A binder for this site on the DUF3783 domain-containing protein from Thermotogota faced a mixed chemical problem. The site spanned helices and strands, and its nonpolar side chains lay among charged and hydrogen-bonding groups, which are costly to take out of water unless they gain a new partner.

The target sequence was: MGSENPLVLYYTESEEEKRIVEEFFINYETIDCTGLEEKKLDSIISGEIEKASHKKWSSNHYSFMIFHKMESKEILEILKHIRQVSKSEWIFATTTENNLNWVLKDLLKELIEEHRNMHNIR

The starting design, a 76-residue minibinder, was: SKELGERLFRRVLREMGLEDVAKSSPDDLRIARIFMTVAAPEVEKRRKAAGEGELSDEEFIRRFDEVLAEFMEILE

Here is the predicted structure of the unmutated complex.
Amino acid sequence: MGSENPLVLYYTESEEEKRIVEEFFINYETIDCTGLEEKKLDSIISGEIEKASHKKWSSNHYSFMIFHKMESKEILEILKHIRQVSKSEWIFATTTENNLNWVLKDLLKELIEEHRNMHNIR
Amino acid sequence: SKELGERLFRRVLREMGLEDVAKSSPDDLRIARIFMTVAAPEVEKRRKAAGEGELSDEEFIRRFDEVLAEFMEILE
């Protein structure tokens, strides 16, 4: 039910970037994934958003936006305009059939590793 | 595959005029990564919509180039 509309899931340890994202996406359905690191992605999307009271994982200052059921053209327009309001290093992804079953922190770790590997391509 | 991903990323860099990765800014590389993140799933989406089976790497790349060209027009 809650997964039928486009969603933007975001994760950032920066309070300043959180405020920027919330203002930028005021007309979008969004989910702040802080505190949800141990939950599966599909569970978060379905509305299981009770925050954990103790966090033992850090994104090492990387920030993430994950787009769910959003058309590619709209994602590109978002990426074009968000760079006008944020200079932080955001890592972007989309949901897939495969990654919907992942625990969020495992997906974020994979995204960090993928990001680092692409910066080392020669 | 990882090899395919690297080939696609290099094509994005070429299209953006950023073939020398060592001289590219971190911001330019992040933008190139974004194109890869959106374009590759778009190829899969179009394949499934057409009812097609798995694509060879070469055919995937050809369609990726088409999608990439469309995306570059959007950002113009």

All structures and outcomes came from computed models of the complex, and none was measured. At the start, binder helix 2 lay across the site, helix 1 met the target's C-terminal end, and helix 3 rested against the target helix bearing L76. Each round altered the best binder so far, called the parent sequence, and was judged against it.

## Round 1: E42N

The E42N variant was predicted to be less able to bind the target. In binder helix 2, E42 had formed a hydrogen bond with target S72. Asparagine is shorter and uncharged and may have served that hydroxyl poorly, but the variant could not be placed reliably on the target.

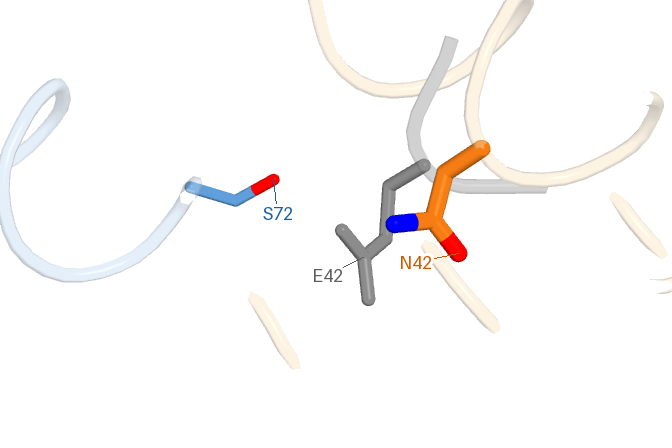
E42N is shown near target S72, with the old side chain gray, the new one orange and target residues blue. Each close-up shows one of several predicted models, with close polar atoms joined by dashes; the description keeps to bonds found in a majority of the models.

## Round 2: D27Y

For predicted binding, D27Y was detrimental. D27, early in binder helix 2, had only grazed target R83. With no dependable model of the tyrosine complex, the contacts did not explain the loss.

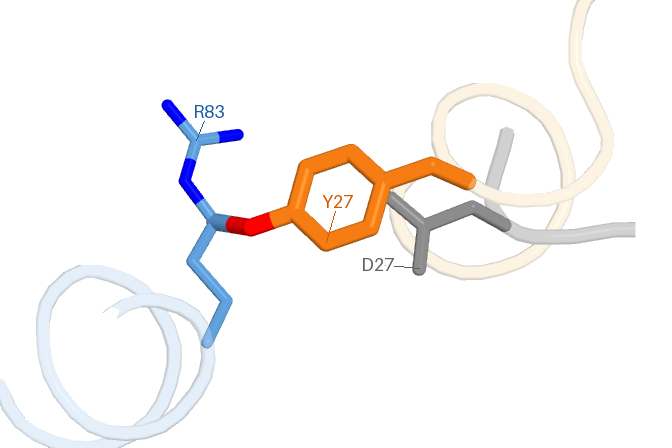
D27Y is shown beside target R83.

## Round 3: F9V and R10W

Against the parent sequence, the variant with F9V and R10W ranked lower for predicted binding. In binder helix 1, F9 had rested on target M118 and I121, while R10 hydrogen-bonded to the backbone of target R122. Valine offers less surface and tryptophan lacks arginine's flexible reach, so either could have contributed. The new arrangement was uncertain.

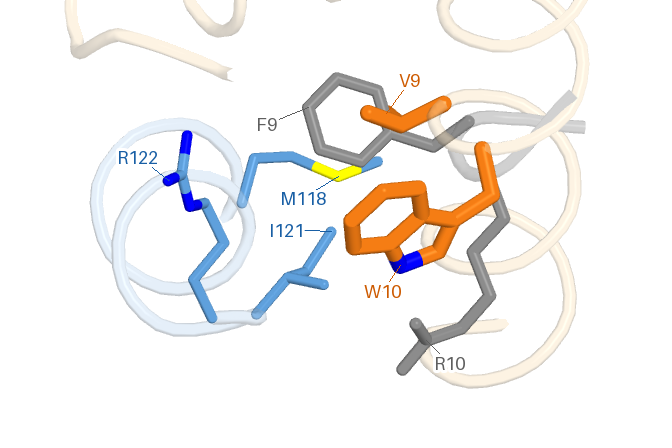
F9V and R10W are shown with target M118, I121 and R122.

## Round 4: T37M and F71V

With T37M and F71V, the complex was expected to form less readily. Binder T37, in helix 2, had touched target F92 and A93, and binder F71, in helix 3, had covered target S72 and L76. One side chain grew as the other shrank, and no trustworthy geometry emerged to suggest which mattered.

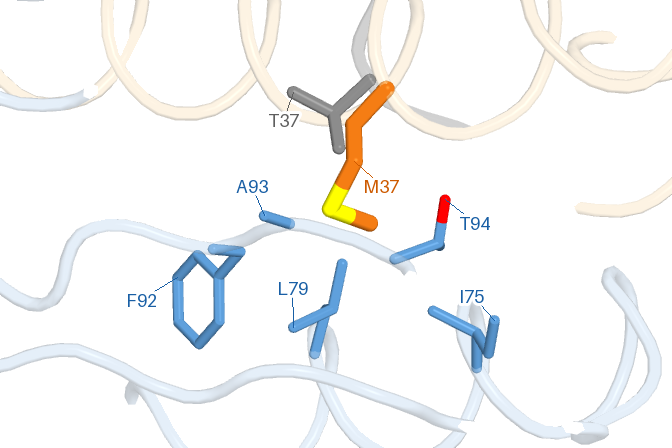
T37M is shown among target I75, L79, F92, A93 and T94.

## Round 5: E42L

In the E42L variant, the binder's modelled hold on the target was weaker, and its placement was unresolved. A leucine side chain cannot accept the hydrogen bond from target S72, which offered a plausible reason.

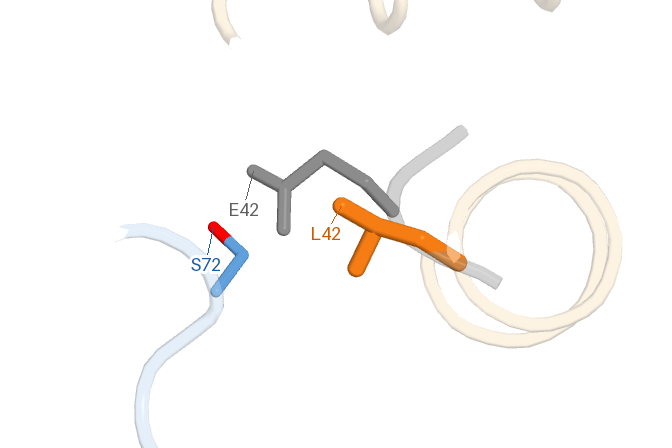
E42L is shown next to target S72.

## Round 6: E42Q

Under E42Q, the interface was predicted to weaken. Glutamine retains glutamate's length and could in principle bond to target S72, yet it gave no well-defined complex. Together with asparagine and leucine, it suggested that the carboxylate itself mattered.

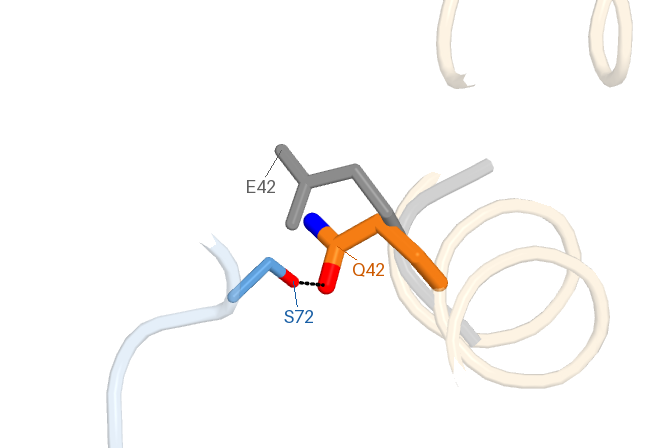
E42Q is shown with target S72.

## Round 7: D27I

D27I was predicted to leave the binder less able to bind. Aspartate's faint contact with target R83 gave little explanation, and isoleucine's contacts were uncertain. As with tyrosine, simply adding nonpolar bulk here did not help.

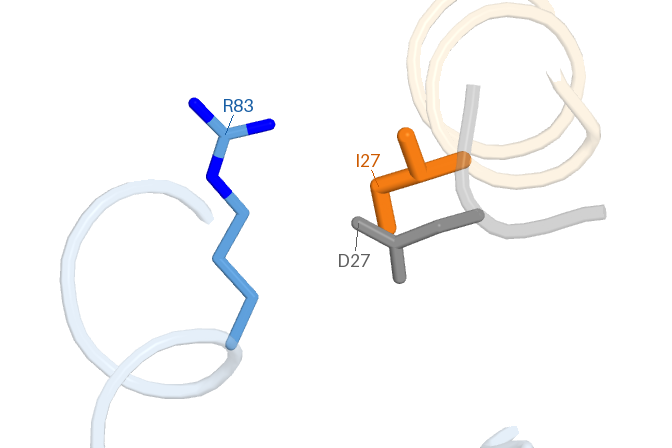
D27I is shown near target R83.

## Round 8: F71W and I74E

As far as computed binding went, F71W with I74E was detrimental. In binder helix 3, F71 had lain against target S72 and L76, and I74 against target K73. A larger ring may have crowded this face, or glutamate may have sacrificed nonpolar packing, but the model was too uncertain to say.

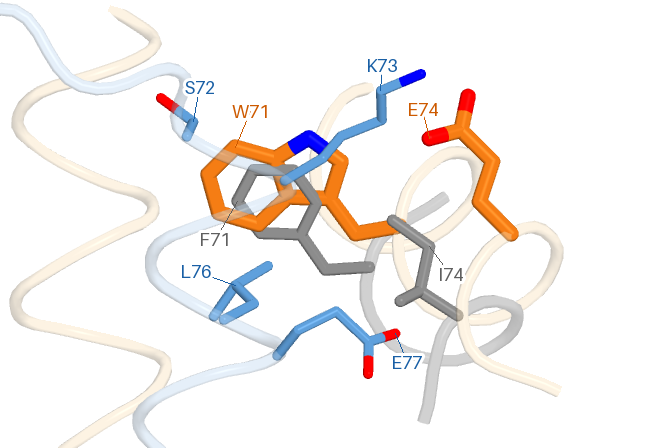
F71W and I74E are shown with target S72, K73, L76 and E77.

## Round 9: I31V

The I31V variant ranked about level with the parent sequence for predicted binding. Valine, like isoleucine, leaned from binder helix 2 onto target R83, so the extra carbon seemed dispensable. The starting design remained the parent sequence.

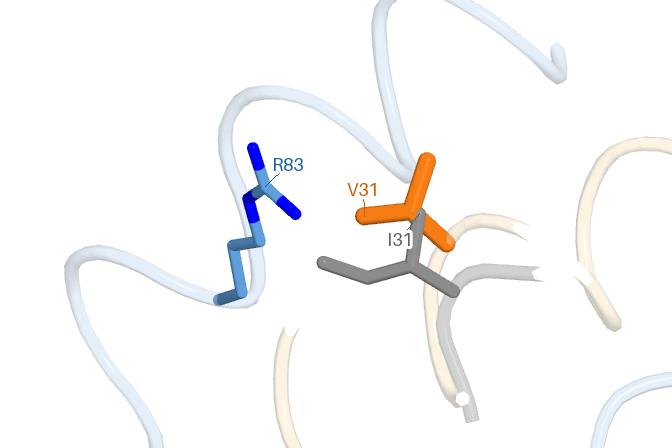
I31V is shown against target R83.

## Round 10: F35V

Upon F35V, the complex was predicted to form more readily. F35, in binder helix 2, had pressed on target L76, whereas valine made no lasting target contact. Binder E42 now nestled against target S72, although it also neared the like-charged target E71. Binder D27 similarly approached target E89, and binder E6 left target I121.

Removing a bulky ring may have let the helix seat better, a reminder that a contact need not be a favorable one. F35V was carried forward.

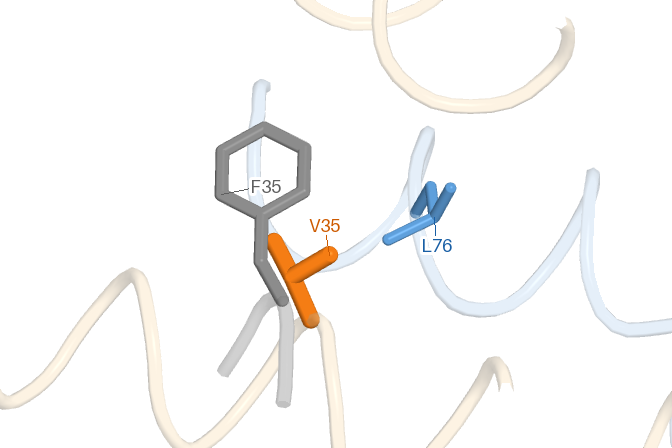
F35V is shown beside target L76.

## Round 11: E42R

In the E42R variant, the predicted hold on the target was far weaker. Glutamate had touched and hydrogen-bonded to target S72 while lying near target E71. A positive charge might seem suited to that acidic neighbor, but no reliable complex resulted. Glutamate's fit at S72 probably outweighed any repulsion.

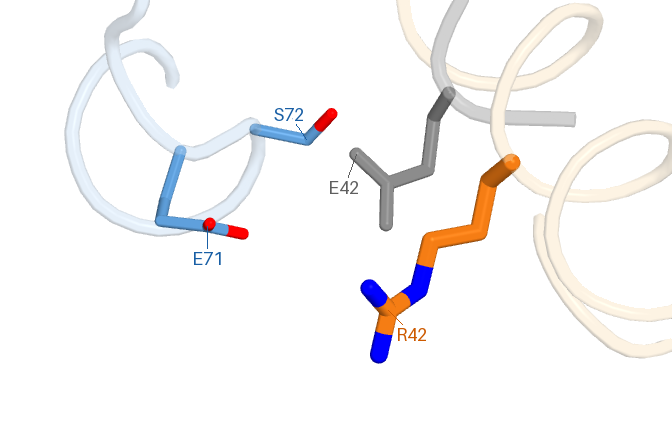
E42R is shown with target E71 and S72.

## Round 12: T37M and E70Y

Under T37M and E70Y, the modelled interface became weaker. Neither binder position had a consistent target contact in this parent sequence. Methionine now reached target A93, tyrosine in helix 3 hydrogen-bonded to target K73, and binder D28 gained a salt bridge to target R83. These added contacts did not explain the decline. T37M had appeared in two unfavorable pairs, but was never tested alone.

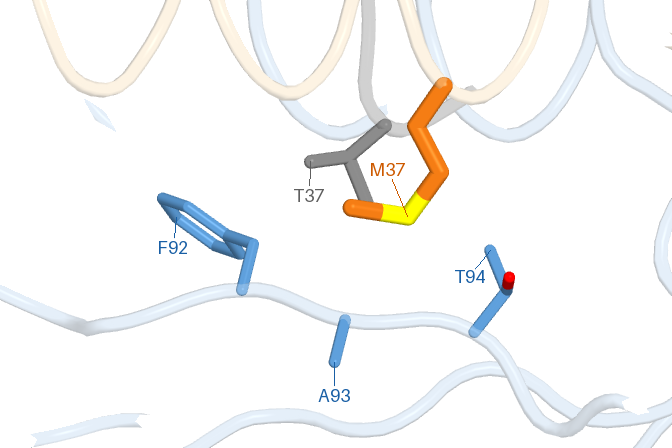
T37M is shown near target F92, A93 and T94.

## Round 13: P41Q

The P41Q variant was predicted to be far better able to bind. Proline, in binder helix 2, had made no persistent target contact, while glutamine lay against target T94 and hydrogen-bonded to it. Along the same helix, binder D28 paired with target R83, and binder L29 and R30 met target M118 and I91, respectively.

Proline lacks the backbone NH that a helix uses for hydrogen bonding, so its removal may have improved the shape of the whole binding face. P41Q joined the parent sequence.

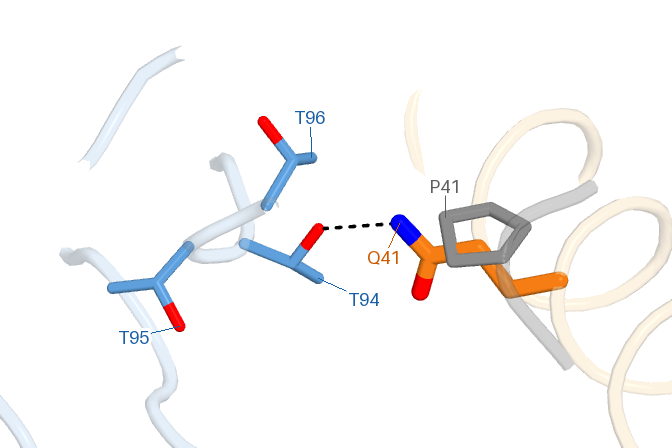
P41Q is shown with target T94, T95 and T96.

## Round 14: I31Y and I34K

For predicted binding, I31Y with I34K was detrimental. Both isoleucines of binder helix 2 had contacted target L79 and F92. Tyrosine kept target L79 and R83 but lost F92. Lysine kept target F92 but exchanged L79 and A93 for a salt bridge to E89 and a hydrogen bond to the W90 backbone.

The binder shifted, and its helix 1 lost contacts with target I121 and R122. The new polar bonds apparently did not repay the disturbed nonpolar packing.

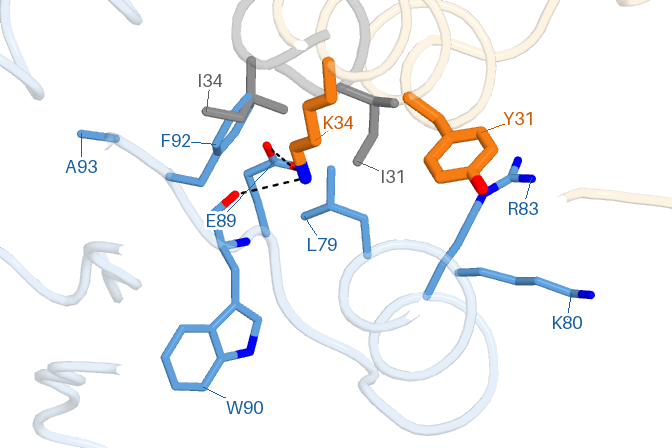
I31Y and I34K are shown among target L79, R83, E89, W90, F92 and A93.

## Round 15: D27L and R30Q

Compared with the parent sequence, the variant with D27L and R30Q ranked higher for predicted binding. Binder D27 had sat near the like charge of target E89, whereas leucine settled on target W90 and F92. At binder position 30, a turn along helix 2, glutamine gave up arginine's salt bridge to target E89 and its bond to the W90 backbone. It kept target I91 and the hydrogen bond to H115, and added packing against F92 and M118.

Trading charges for coverage of an aromatic patch plausibly helped. However, tyrosine and isoleucine at position 27 had been unfavorable earlier, so the gain may have depended on leucine's shape, on R30Q or on the intervening substitutions. Both D27L and R30Q were retained.

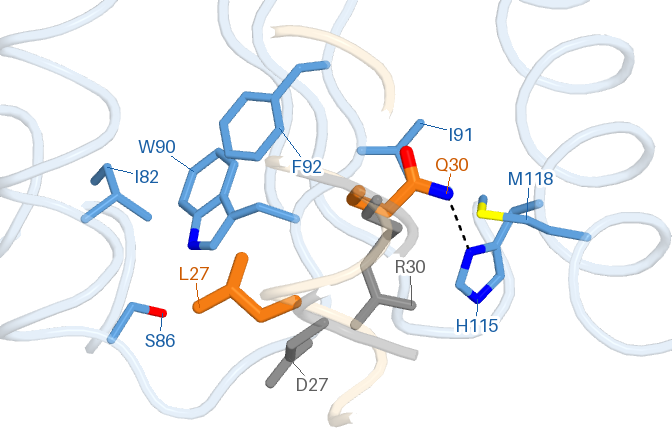
D27L and R30Q are shown with target W90, I91, F92, H115 and M118.

## Round 16: P26N

Upon P26N, the complex was expected to form about as readily. Proline, at the start of binder helix 2, had touched target E89. Asparagine added a hydrogen bond to it and contact with target H115, while a backbone hydrogen bond between binder E76 and target K80 disappeared. The changes may have offset each other, and proline stayed.

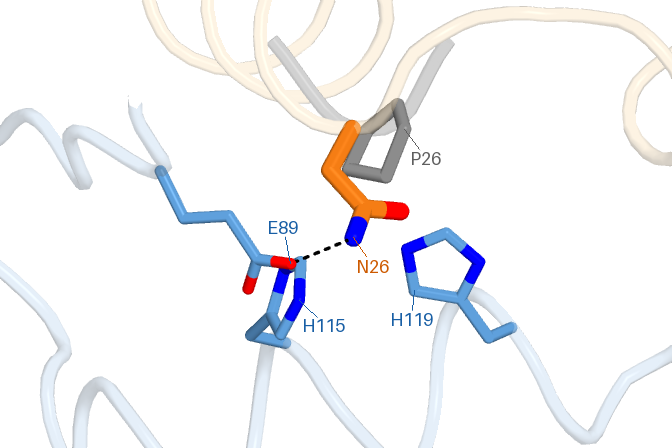
P26N is shown near target E89, H115 and H119.

## Round 17: F71V

In the F71V variant, the binder's computed hold was weaker. Valine still reached target L76 but no longer S72. Binder E42 also lost its bond to target S72, and binder I31 and L75 parted from target F92 and L76, respectively. The phenyl ring thus appeared to support contacts beyond its own, and it was kept.

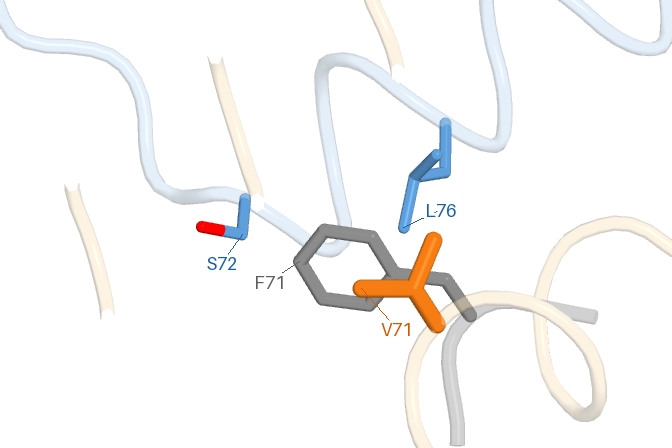
F71V is shown with target S72 and L76.

## Round 18: R10E and Q30S

Under R10E and Q30S, the predicted interface became neither clearly stronger nor weaker. Binder R10 had lain near the like-charged target R122, which glutamate scarcely reached. Serine at binder position 30 kept target F92 and the bond to H115, lost I91 and M118, and bonded to the W90 backbone. Both substitutions may have been tolerated, or their effects may have cancelled. Neither was adopted.

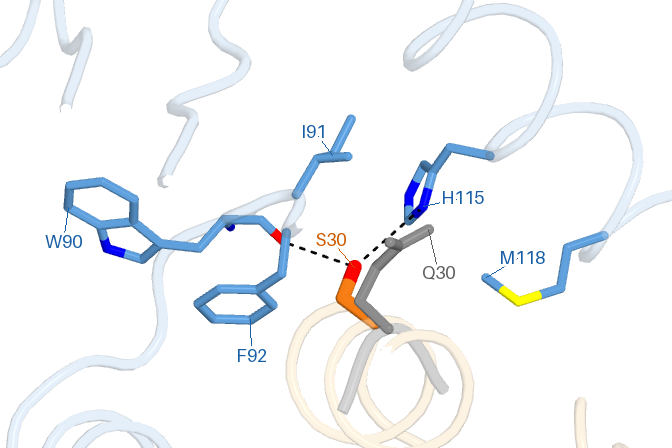
Q30S is shown among target W90, I91, F92, H115 and M118.

## Round 19: Q41N

Q41N was predicted to leave the binder about as able to bind. The shorter asparagine only brushed target T94, losing glutamine's hydrogen bond at no evident cost. This suggested that P41Q had owed more to removing proline than to that bond. Glutamine remained.

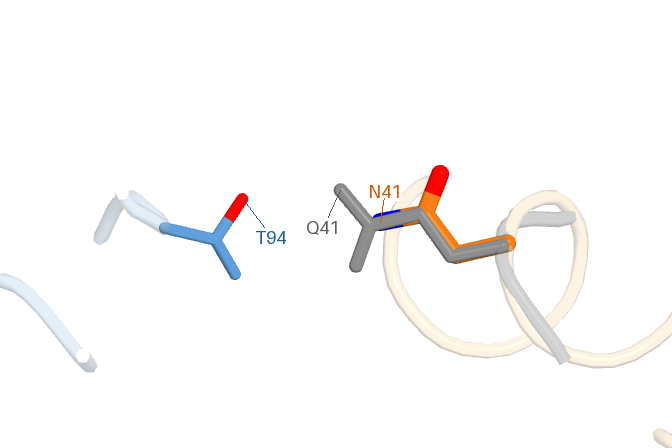
Q41N is shown beside target T94.

## What the predictions favored

The best design carried D27L, R30Q, F35V and P41Q, and ranked far above the start for predicted binding, with a confidently modelled interface. Its sequence was: SKELGERLFRRVLREMGLEDVAKSSPLDLQIARIVMTVAAQEVEKRRKAAGEGELSDEEFIRRFDEVLAEFMEILE

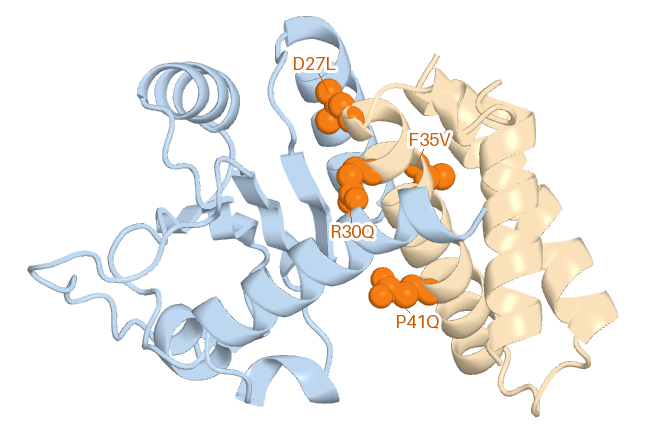
The final complex is shown with the target pale blue, the binder pale orange and the side chains that differ from the start as orange spheres.

The predictions favored a binder whose helix 2 presented a nonpolar face, with L27, I31 and I34 around target F92 and V38 against target I75. Polar partners bordered it: binder D28, R33 and K45 formed salt bridges with target R83, E114 and E71, respectively, though these were not tested by substitution. Binder position 30 suited a neutral hydrogen-bonding side chain near target H115, and position 42 favored glutamate, facing target S72, over every alternative tried. On binder helix 3, phenylalanine at 71 was preferred against target S72 and L76, with I74 and L75 alongside.

The models disfavored proline at binder position 41, where either amide served, and phenylalanine at 35, where the smaller valine did better. They also argued against replacing E42, shrinking F71, or bringing bulk and charge together into positions 31 and 34.